Mutating a minibinder against a dipeptidyl aminopeptidase

The starting design was a 68-residue minibinder that laid a β-sheet across a helix of its target, a dipeptidyl aminopeptidase/acylaminoacyl peptidase. All structures and outcomes here came from prediction, and no binding was measured.

Target: MYLIRNGSESIEDQIANAPEGYPDGIGEAAFHMDVWDSAVAKLVSDGMVNPEKVGIIGFSRSGWYTEFILSHSKTRYRAATVADNVQYSLGEYWLLHSDSTIRGWETIYGGPPYGATLPNWLRYSISFNIDKIHTPLLMEEMGYGITDDNEQTPPLNLMQNYELFTGLNRLGRAVELYYYPYEQHQPDHPQARLESLQRNLDWYSFWLLGSEREMPADREQYDRWRLFRLRSDKSGTIPP

Starting binder: FEYDGIDEIIKRSEVYDENGRLLMEDIYFYDKDGRKMILSALYNEKGEPVVFLQDYDTGDTTFVLQLD

In silico complex, binder last:
Amino acid sequence: MYLIRNGSESIEDQIANAPEGYPDGIGEAAFHMDVWDSAVAKLVSDGMVNPEKVGIIGFSRSGWYTEFILSHSKTRYRAATVADNVQYSLGEYWLLHSDSTIRGWETIYGGPPYGATLPNWLRYSISFNIDKIHTPLLMEEMGYGITDDNEQTPPLNLMQNYELFTGLNRLGRAVELYYYPYEQHQPDHPQARLESLQRNLDWYSFWLLGSEREMPADREQYDRWRLFRLRSDKSGTIPP
Amino acid sequence: FEYDGIDEIIKRSEVYDENGRLLMEDIYFYDKDGRKMILSALYNEKGEPVVFLQDYDTGDTTFVLQLD
Repeated sequence: MYLIRNGSESIEDQIANAPEGYPDGIGEAAFHMDVWDSAVAKLVSDGMVNPEKVGIIGFSRSGWYTEFILSHSKTRYRAATVADNVQYSLGEYWLLHSDSTIRGWETIYGGPPYGATLPNWLRYSISFNIDKIHTPLLMEEMGYGITDDNEQTPPLNLMQNYELFTGLNRLGRAVELYYYPYEQHQPDHPQARLESLQRNLDWYSFWLLGSEREMPADREQYDRWRLFRLRSDKSGTIPP
Repeated sequence: FEYDGIDEIIKRSEVYDENGRLLMEDIYFYDKDGRKMILSALYNEKGEPVVFLQDYDTGDTTFVLQLD
């Protein structure tokens, strides 16, 4: 299992060192894809890692990197999780409506999702590349219902997670979406933390090792995940 | 696992099952650079831990034990 992290480089330096063919702000995600794909290749070459048992995890901005990697990389990651993450998706662009959101997305793709920059959105945005994700994906979202100032924010990011969740589910891919309405960006209530961390471990154990934990708190999770695996085997998308 | 970057412990928390068996332990602390961090251990049925190190503010996980 690999953790995807930002390097020590600035975003500008990341873009400057991005692999060829990934323009504008897309270069940031492509840089991380190159770094982590190269690290996996090295560990496999050194005999330290089984290439059939590699997972990937992304939190927040690294969740975008994870989704980009799952849709664009030649490396076959066998399980993935993302939590409370930006996606730089079309759904986010239209539904979030703040000036900073719109400008941030346009910085990524070099412009809006119409006119001269539409081809960048079609080629690089997760909204138009959902069909390229075959890796089992666990998605977790925080609702921000409790803060120091008791801020209650409508979960617009939950709606964007429904975009990817619905698309992958429509395609018969292994996907789960869990919602924690009272957790902040980083879960800090002990019971919610246990649920999230344990669910992540259960997901990787199931897909990478074929193992199921005895007496999970969610008694139905393995029933659902076994059905996902059955569908995957029939379609030939990800062998166990 | 080994981690020696703890500068100041803020708090600890523990989660137990109904039989008193430890399921998870968290240590909230500041590292040497002043970053707020969480070190977590999740225990399986045999009492074996999987250990996570997370940045509290960003959520970045900097260390996760590989499953065998």

The target helix presented Pro190, Arg193, Leu194, Leu197, Gln198 and Leu201. Binder Ser13, Val15, Leu23 and Met24 covered the Pro190 and Leu194 end, while Leu42, Val50 and Phe52 covered the stretch toward Leu201. Binder Asp26 formed a salt bridge with target Arg193, which also hydrogen-bonded to binder Ser40 and Gln54. Binder Ile38 and Tyr56 rested against Gln186 in a target loop.

Every mutation was in the binder, and each mutant was compared with the baseline, the best design up to that point.

Mutant 1. Ser13→Ile with Glu45→Pro ranked about level with the baseline and was not kept. Isoleucine lay against target Pro190 as serine had, and proline removed a negative charge near target Glu214. Any benefit may have been offset as binder Val15 and Met24 lost contact with target Leu194 and Pro190, respectively.

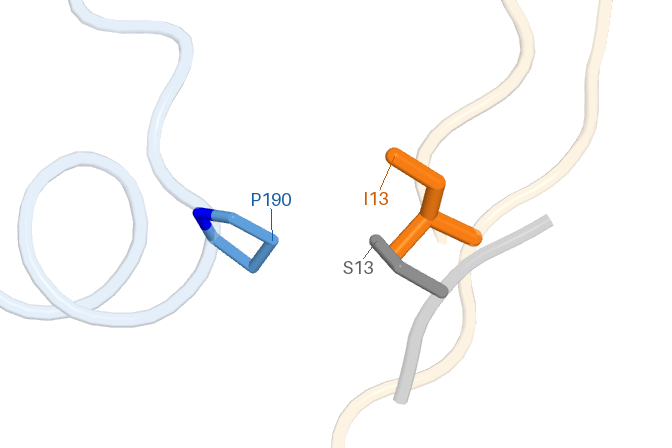
Ser13→Ile beside target Pro190, with the old side chain in gray, the new one in orange and the target in blue. Throughout, dashed lines are the polar contacts of just the one model drawn; the text follows the consensus of the predictions, so the two can differ.

Mutant 2. Asp26→Glu gave a better predicted binder and became the baseline. Both acids packed against target Arg193 and formed a salt bridge with it. Glutamate's extra methylene may have let the carboxylate meet the guanidinium group more comfortably.

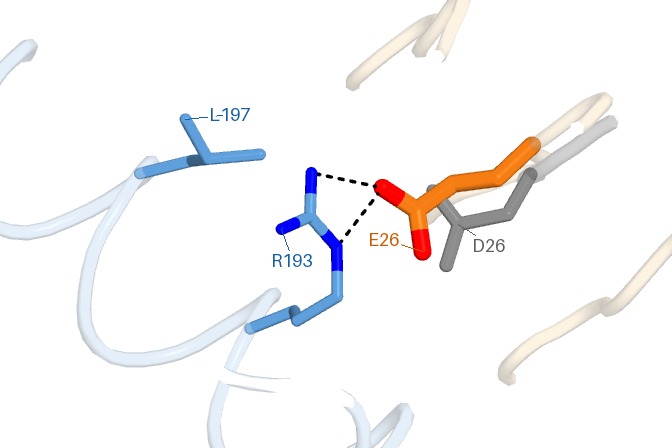
Asp26→Glu with target Arg193 and Leu197.

Mutant 3. Glu26→Ala, Ile38→Leu, Gln54→Met and Thr58→Ser together ranked far lower, and the binder could not be placed reliably. In the baseline, the first three positions all met target Arg193. Alanine and methionine could not replace the salt bridge and hydrogen bond, a plausible cause, though no mutation was isolated.

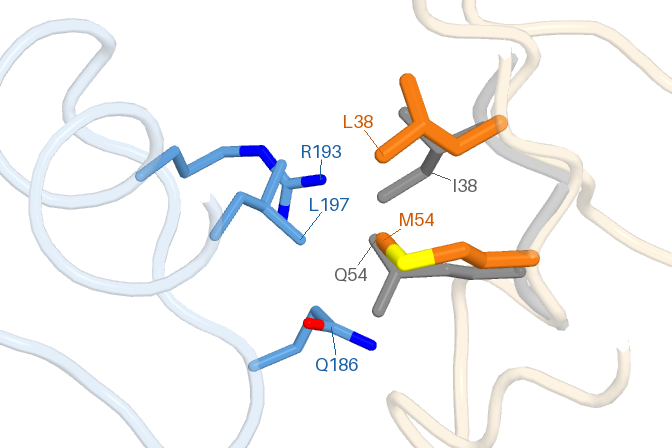
Gln54→Met and Ile38→Leu, laid onto the baseline pose, with target Gln186, Arg193 and Leu197.

Mutant 4. The pair Ser13→Asp and Leu42→Ile was superior by the score and was carried forward. Aspartate still touched target Pro190, and isoleucine covered target Leu194, Leu197 and Gln198 as leucine had. A β-branched residue suits a strand, but the contacts did not explain the gain.

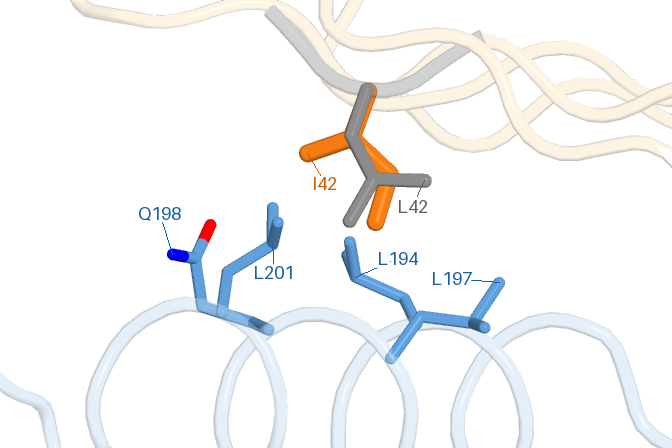
Leu42→Ile with target Leu194, Leu197, Gln198 and Leu201.

Mutant 5. With Asp4→Glu and Tyr28→Trp, the design ranked higher, and both were kept. Position 4 had no stable partner either way. Tyrosine had only grazed target Pro187, Asp188 and Arg193, whereas the broader indole packed against Asp188 and Arg193, making tryptophan the likelier contributor.

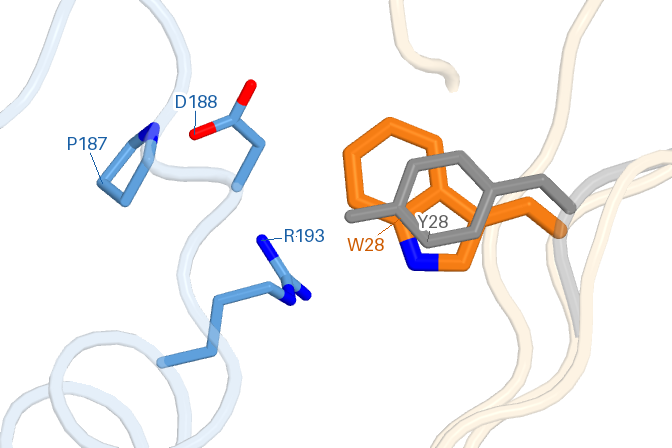
Tyr28→Trp with target Pro187, Asp188 and Arg193.

Mutant 6. Arg21→Lys left the ranking essentially unchanged and was not adopted. It preserved the charge at a loop position where neither side chain engaged the target.

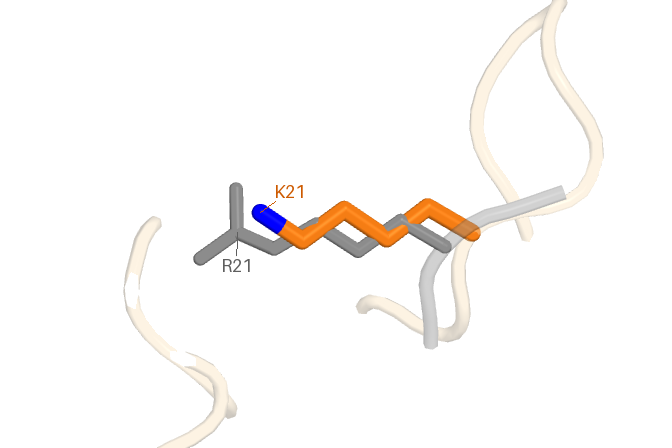
Arg21→Lys, with no target residue near enough to be drawn.

Mutant 7. Combining Phe52→His and Gln54→Met made a poorer predicted binder. Histidine still touched target Leu197, though with a more polar ring. Methionine gave up the hydrogen bond to target Arg193 and merely brushed Gln186, while binder Trp28 also lost contact with the arginine. Either mutation could have been responsible.

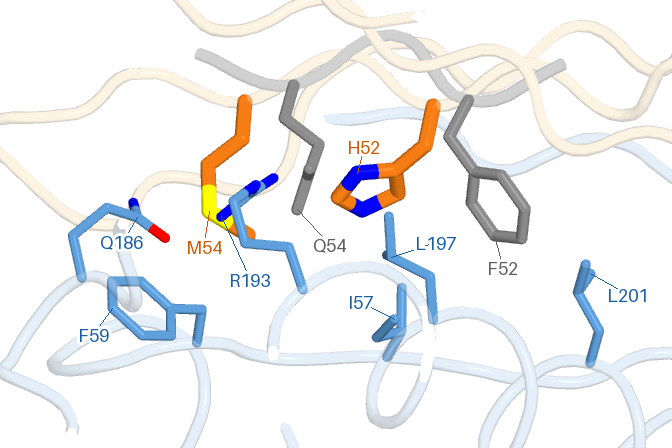
Phe52→His and Gln54→Met with target Ile57, Phe59, Gln186, Arg193, Leu197 and Leu201.

Mutant 8. Tyr16→Arg, Gln54→Thr, Thr61→Leu and Asp68→Asn ranked higher as a set and formed the next baseline. Threonine preserved the hydrogen bond to target Arg193, and Leu61 reached target Leu197 as well as Ile57. Positions 16 and 68 stayed out of the interface. Binder Val15, Glu45 and Phe52 picked up target Gln191, Met215 and Leu201, respectively, although Ile38 left Gln186. Broader packing may explain the gain.

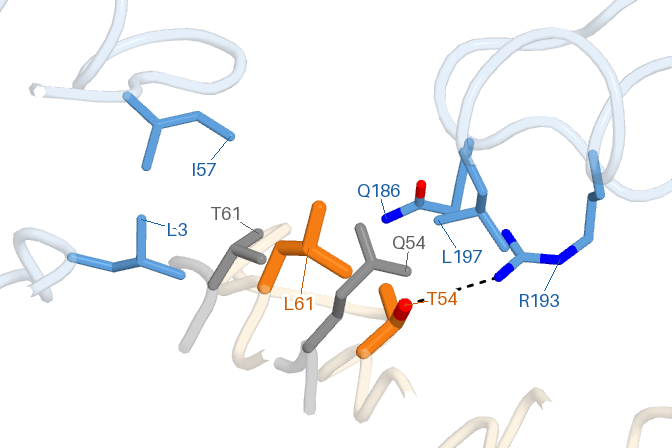
Thr61→Leu and Gln54→Thr with target Leu3, Ile57, Gln186, Arg193 and Leu197.

Mutant 9. Val15→Tyr plus Ser40→Trp was far inferior by the score. Valine had nestled against target Pro190, Gln191 and Leu194, but tyrosine retained only Pro190. Tryptophan pressed on target Arg193 and Leu197, which serine had hardly reached. The binder shifted and its Glu26 lost the salt bridge, suggesting too much bulk between sheet and helix.

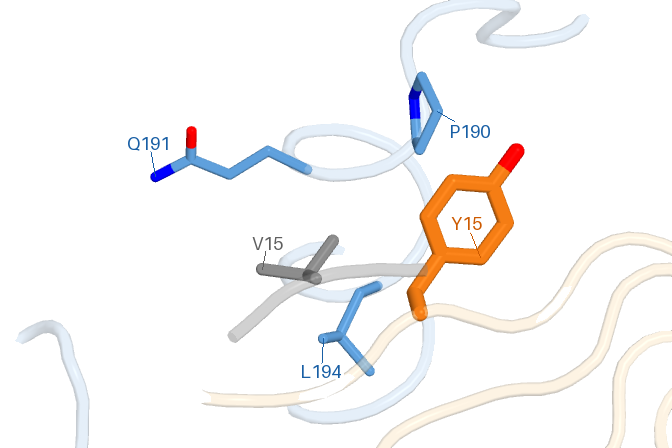
Val15→Tyr with target Pro190, Gln191 and Leu194.

Mutant 10. Asp13→Glu, Glu14→Trp, Leu23→Met and Thr58→Val produced a much poorer predicted binder. Glu13 and Met23 held on to target Pro190 and Leu194, while positions 14 and 58 lost their faint contacts. The pose moved, separating binder Met24 from target Arg193 and Val15 from Gln191. No single culprit stood out.

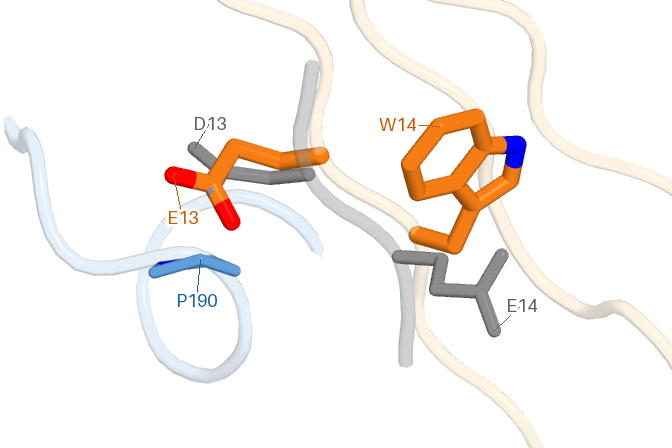
Asp13→Glu and Glu14→Trp near target Pro190.

Mutant 11. The mutant carrying Glu26→Lys, Glu45→Ile, Phe63→Trp and Leu65→Glu ranked far lower, with no dependable docking arrangement. Lysine put a positive charge where glutamate had paired with target Arg193, and was the most obvious suspect. The other mutations altered side chains that had packed against target Met215, Leu201 and Tyr204, among others, and may have contributed.

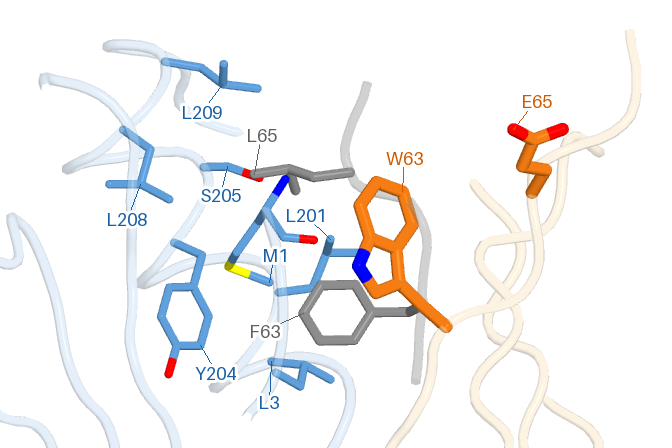
Phe63→Trp and Leu65→Glu, laid onto the baseline pose, with target Met1, Leu3, Leu201, Tyr204, Ser205, Leu208 and Leu209.

Mutant 12. Trp28→Lys, Ile42→Leu, Thr54→Glu and Leu65→Phe were together inferior by the score. Lys28 formed a salt bridge with target Asp188, as did Glu54 with Arg193, and Leu42 kept isoleucine's partners. However, the indole packing was gone, Phe65 lost target Tyr204, Ser205 and Leu209, and the binder moved. The new ion pairs apparently did not make up for the lost packing.

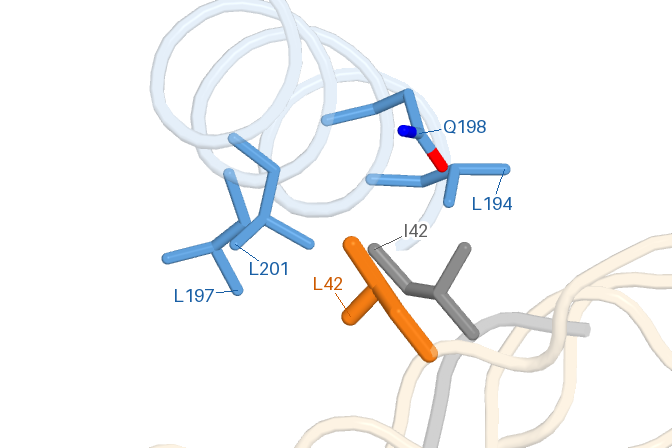
Ile42→Leu with target Leu194, Leu197, Gln198 and Leu201.

Mutant 13. Trp28→Tyr with Thr54→Tyr ranked much lower. Tyr28 again only skimmed target Asp188 and Arg193, while Tyr54 traded the hydrogen bond to Arg193 for packing on Leu197. Binder Leu61 came away from target Ile57 and Leu197, perhaps displaced by the ring at 54.

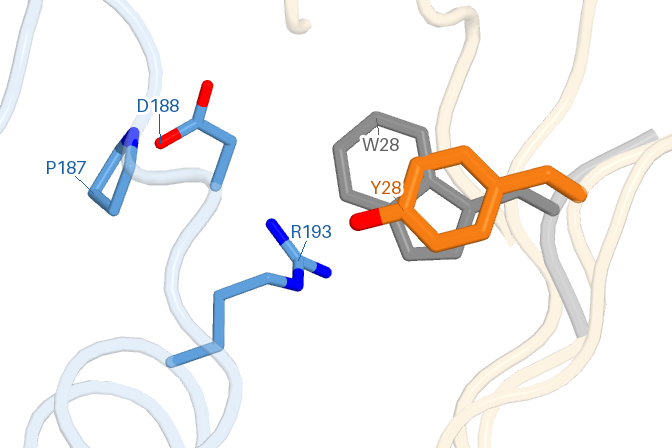
Trp28→Tyr with target Pro187, Asp188 and Arg193.

Mutant 14. A far poorer predicted binder came from Val15→Leu, Arg35→Gln, Phe63→Thr and Gln66→Met. Leu15 kept valine's partners, and position 35 stayed clear of the target. Thr63 gave up the ring's packing on target Met1, Leu201 and Tyr204, and Met66 lost Leu209. Binder Thr54 also lost its hydrogen bond to Arg193, so the damage may have spread across the sheet.

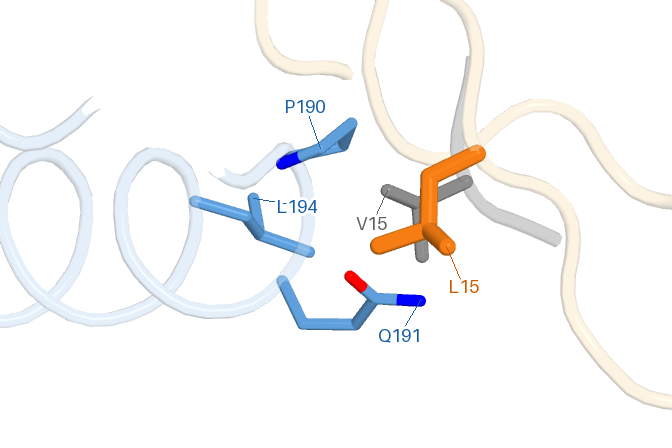
Val15→Leu with target Pro190, Gln191 and Leu194.

Mutant 15. Glu26→Thr, Val50→Ile, Asp55→Ala and Asp60→Asn scored as greatly inferior. Threonine still touched target Arg193 but could not form the salt bridge. Ile50 added target Tyr2 to its Leu201 contact, and positions 55 and 60 remained marginal. The binder shifted and its Ile38 left Arg193, consistent with the acid at 26 having served as an anchor.

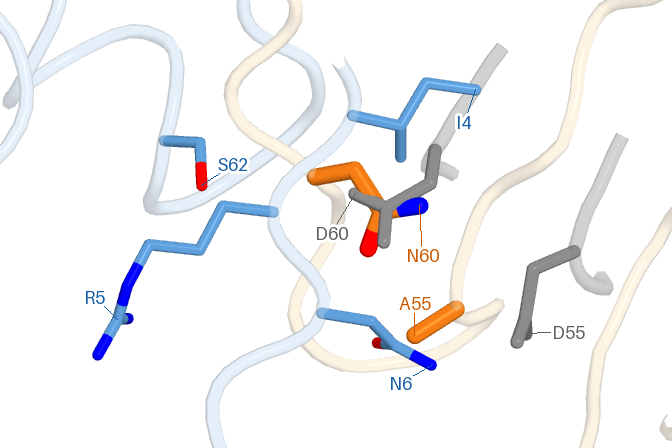
Asp60→Asn and Asp55→Ala with target Ile4, Arg5, Asn6 and Ser62.

Mutant 16. Phe52→Leu, Leu61→Ile, Thr62→Ile and Leu65→Lys yielded a better predicted binder, which became the baseline. Leu52 only grazed target Leu197, where phenylalanine had packed on Leu197 and Leu201. Ile61 loosened its hold on target Ile57, position 62 lost a faint contact, and Lys65 left target Tyr204, Ser205 and Leu209. These thinner contacts did not account for the improvement.

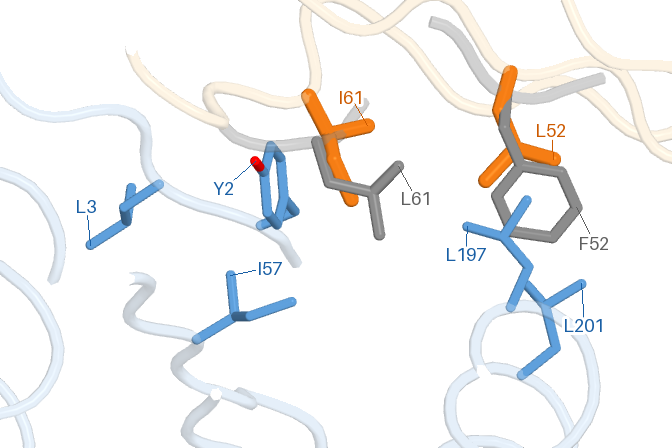
Leu61→Ile and Phe52→Leu with target Tyr2, Leu3, Ile57, Leu197 and Leu201.

Mutant 17. Asp13→Val with Ile61→Gln ranked far lower. Valine still met target Pro190, and position 61 stayed peripheral. Elsewhere, binder Val15, Met24 and Ile42 lost target Gln191, Pro190 and Leu194, respectively. A looser grip on the helix may explain the drop, but its source was unclear.

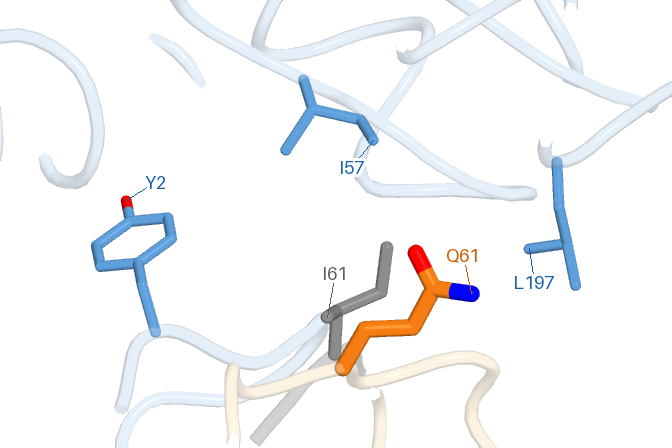
Ile61→Gln with target Tyr2, Ile57 and Leu197.

Mutant 16 was the best design overall, a far better predicted binder than the start, with a confidently modelled interface. It combined the mutations kept from mutants 2, 4, 5, 8 and 16.

Final binder: FEYEGIDEIIKRDEVRDENGRLLMEEIWFYDKDGRKMILSAIYNEKGEPVVLLTDYDTGDIIFVKQLN

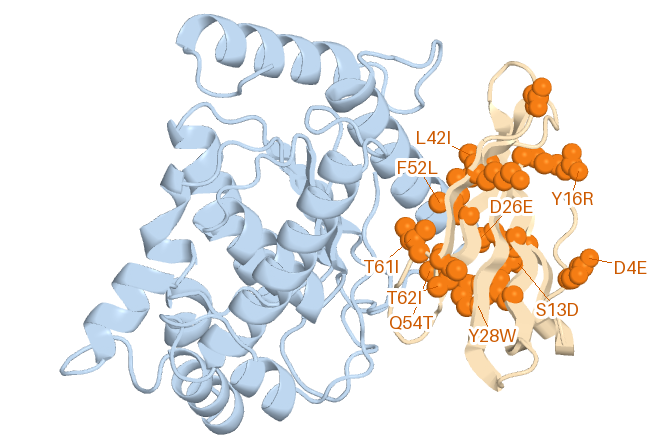
The final complex, with the target in pale blue, the binder in pale orange and the side chains that differ from the start as orange spheres.

The predictions favored, most clearly, an acid at binder position 26 paired with target Arg193, with glutamate preferred to aspartate. Around it, they favored aliphatic cover for the target helix: binder Val15, Leu23 and Met24 over Pro190 and Leu194, Ile38 on Arg193, Ile42 on Leu194 and Leu197, and Val50 on Leu201. At the edges of the final model, binder Asp13 met target Pro190, Trp28 lay on Asp188, Tyr56 held Gln186, and Glu45 hydrogen-bonded to the backbone of Glu214 and Met215. A neutral polar residue, glutamine or threonine, suited position 54, although its hydrogen bond was not evident in the final model. Hydrophobic packing from position 65 was dispensable.

The predictions disfavored removing or reversing the charge at 26, large aromatics at 15, 40 or 54, and giving up Trp28 or Phe63. Each of these came alongside other mutations, so they are cautions whose individual effects remain unresolved.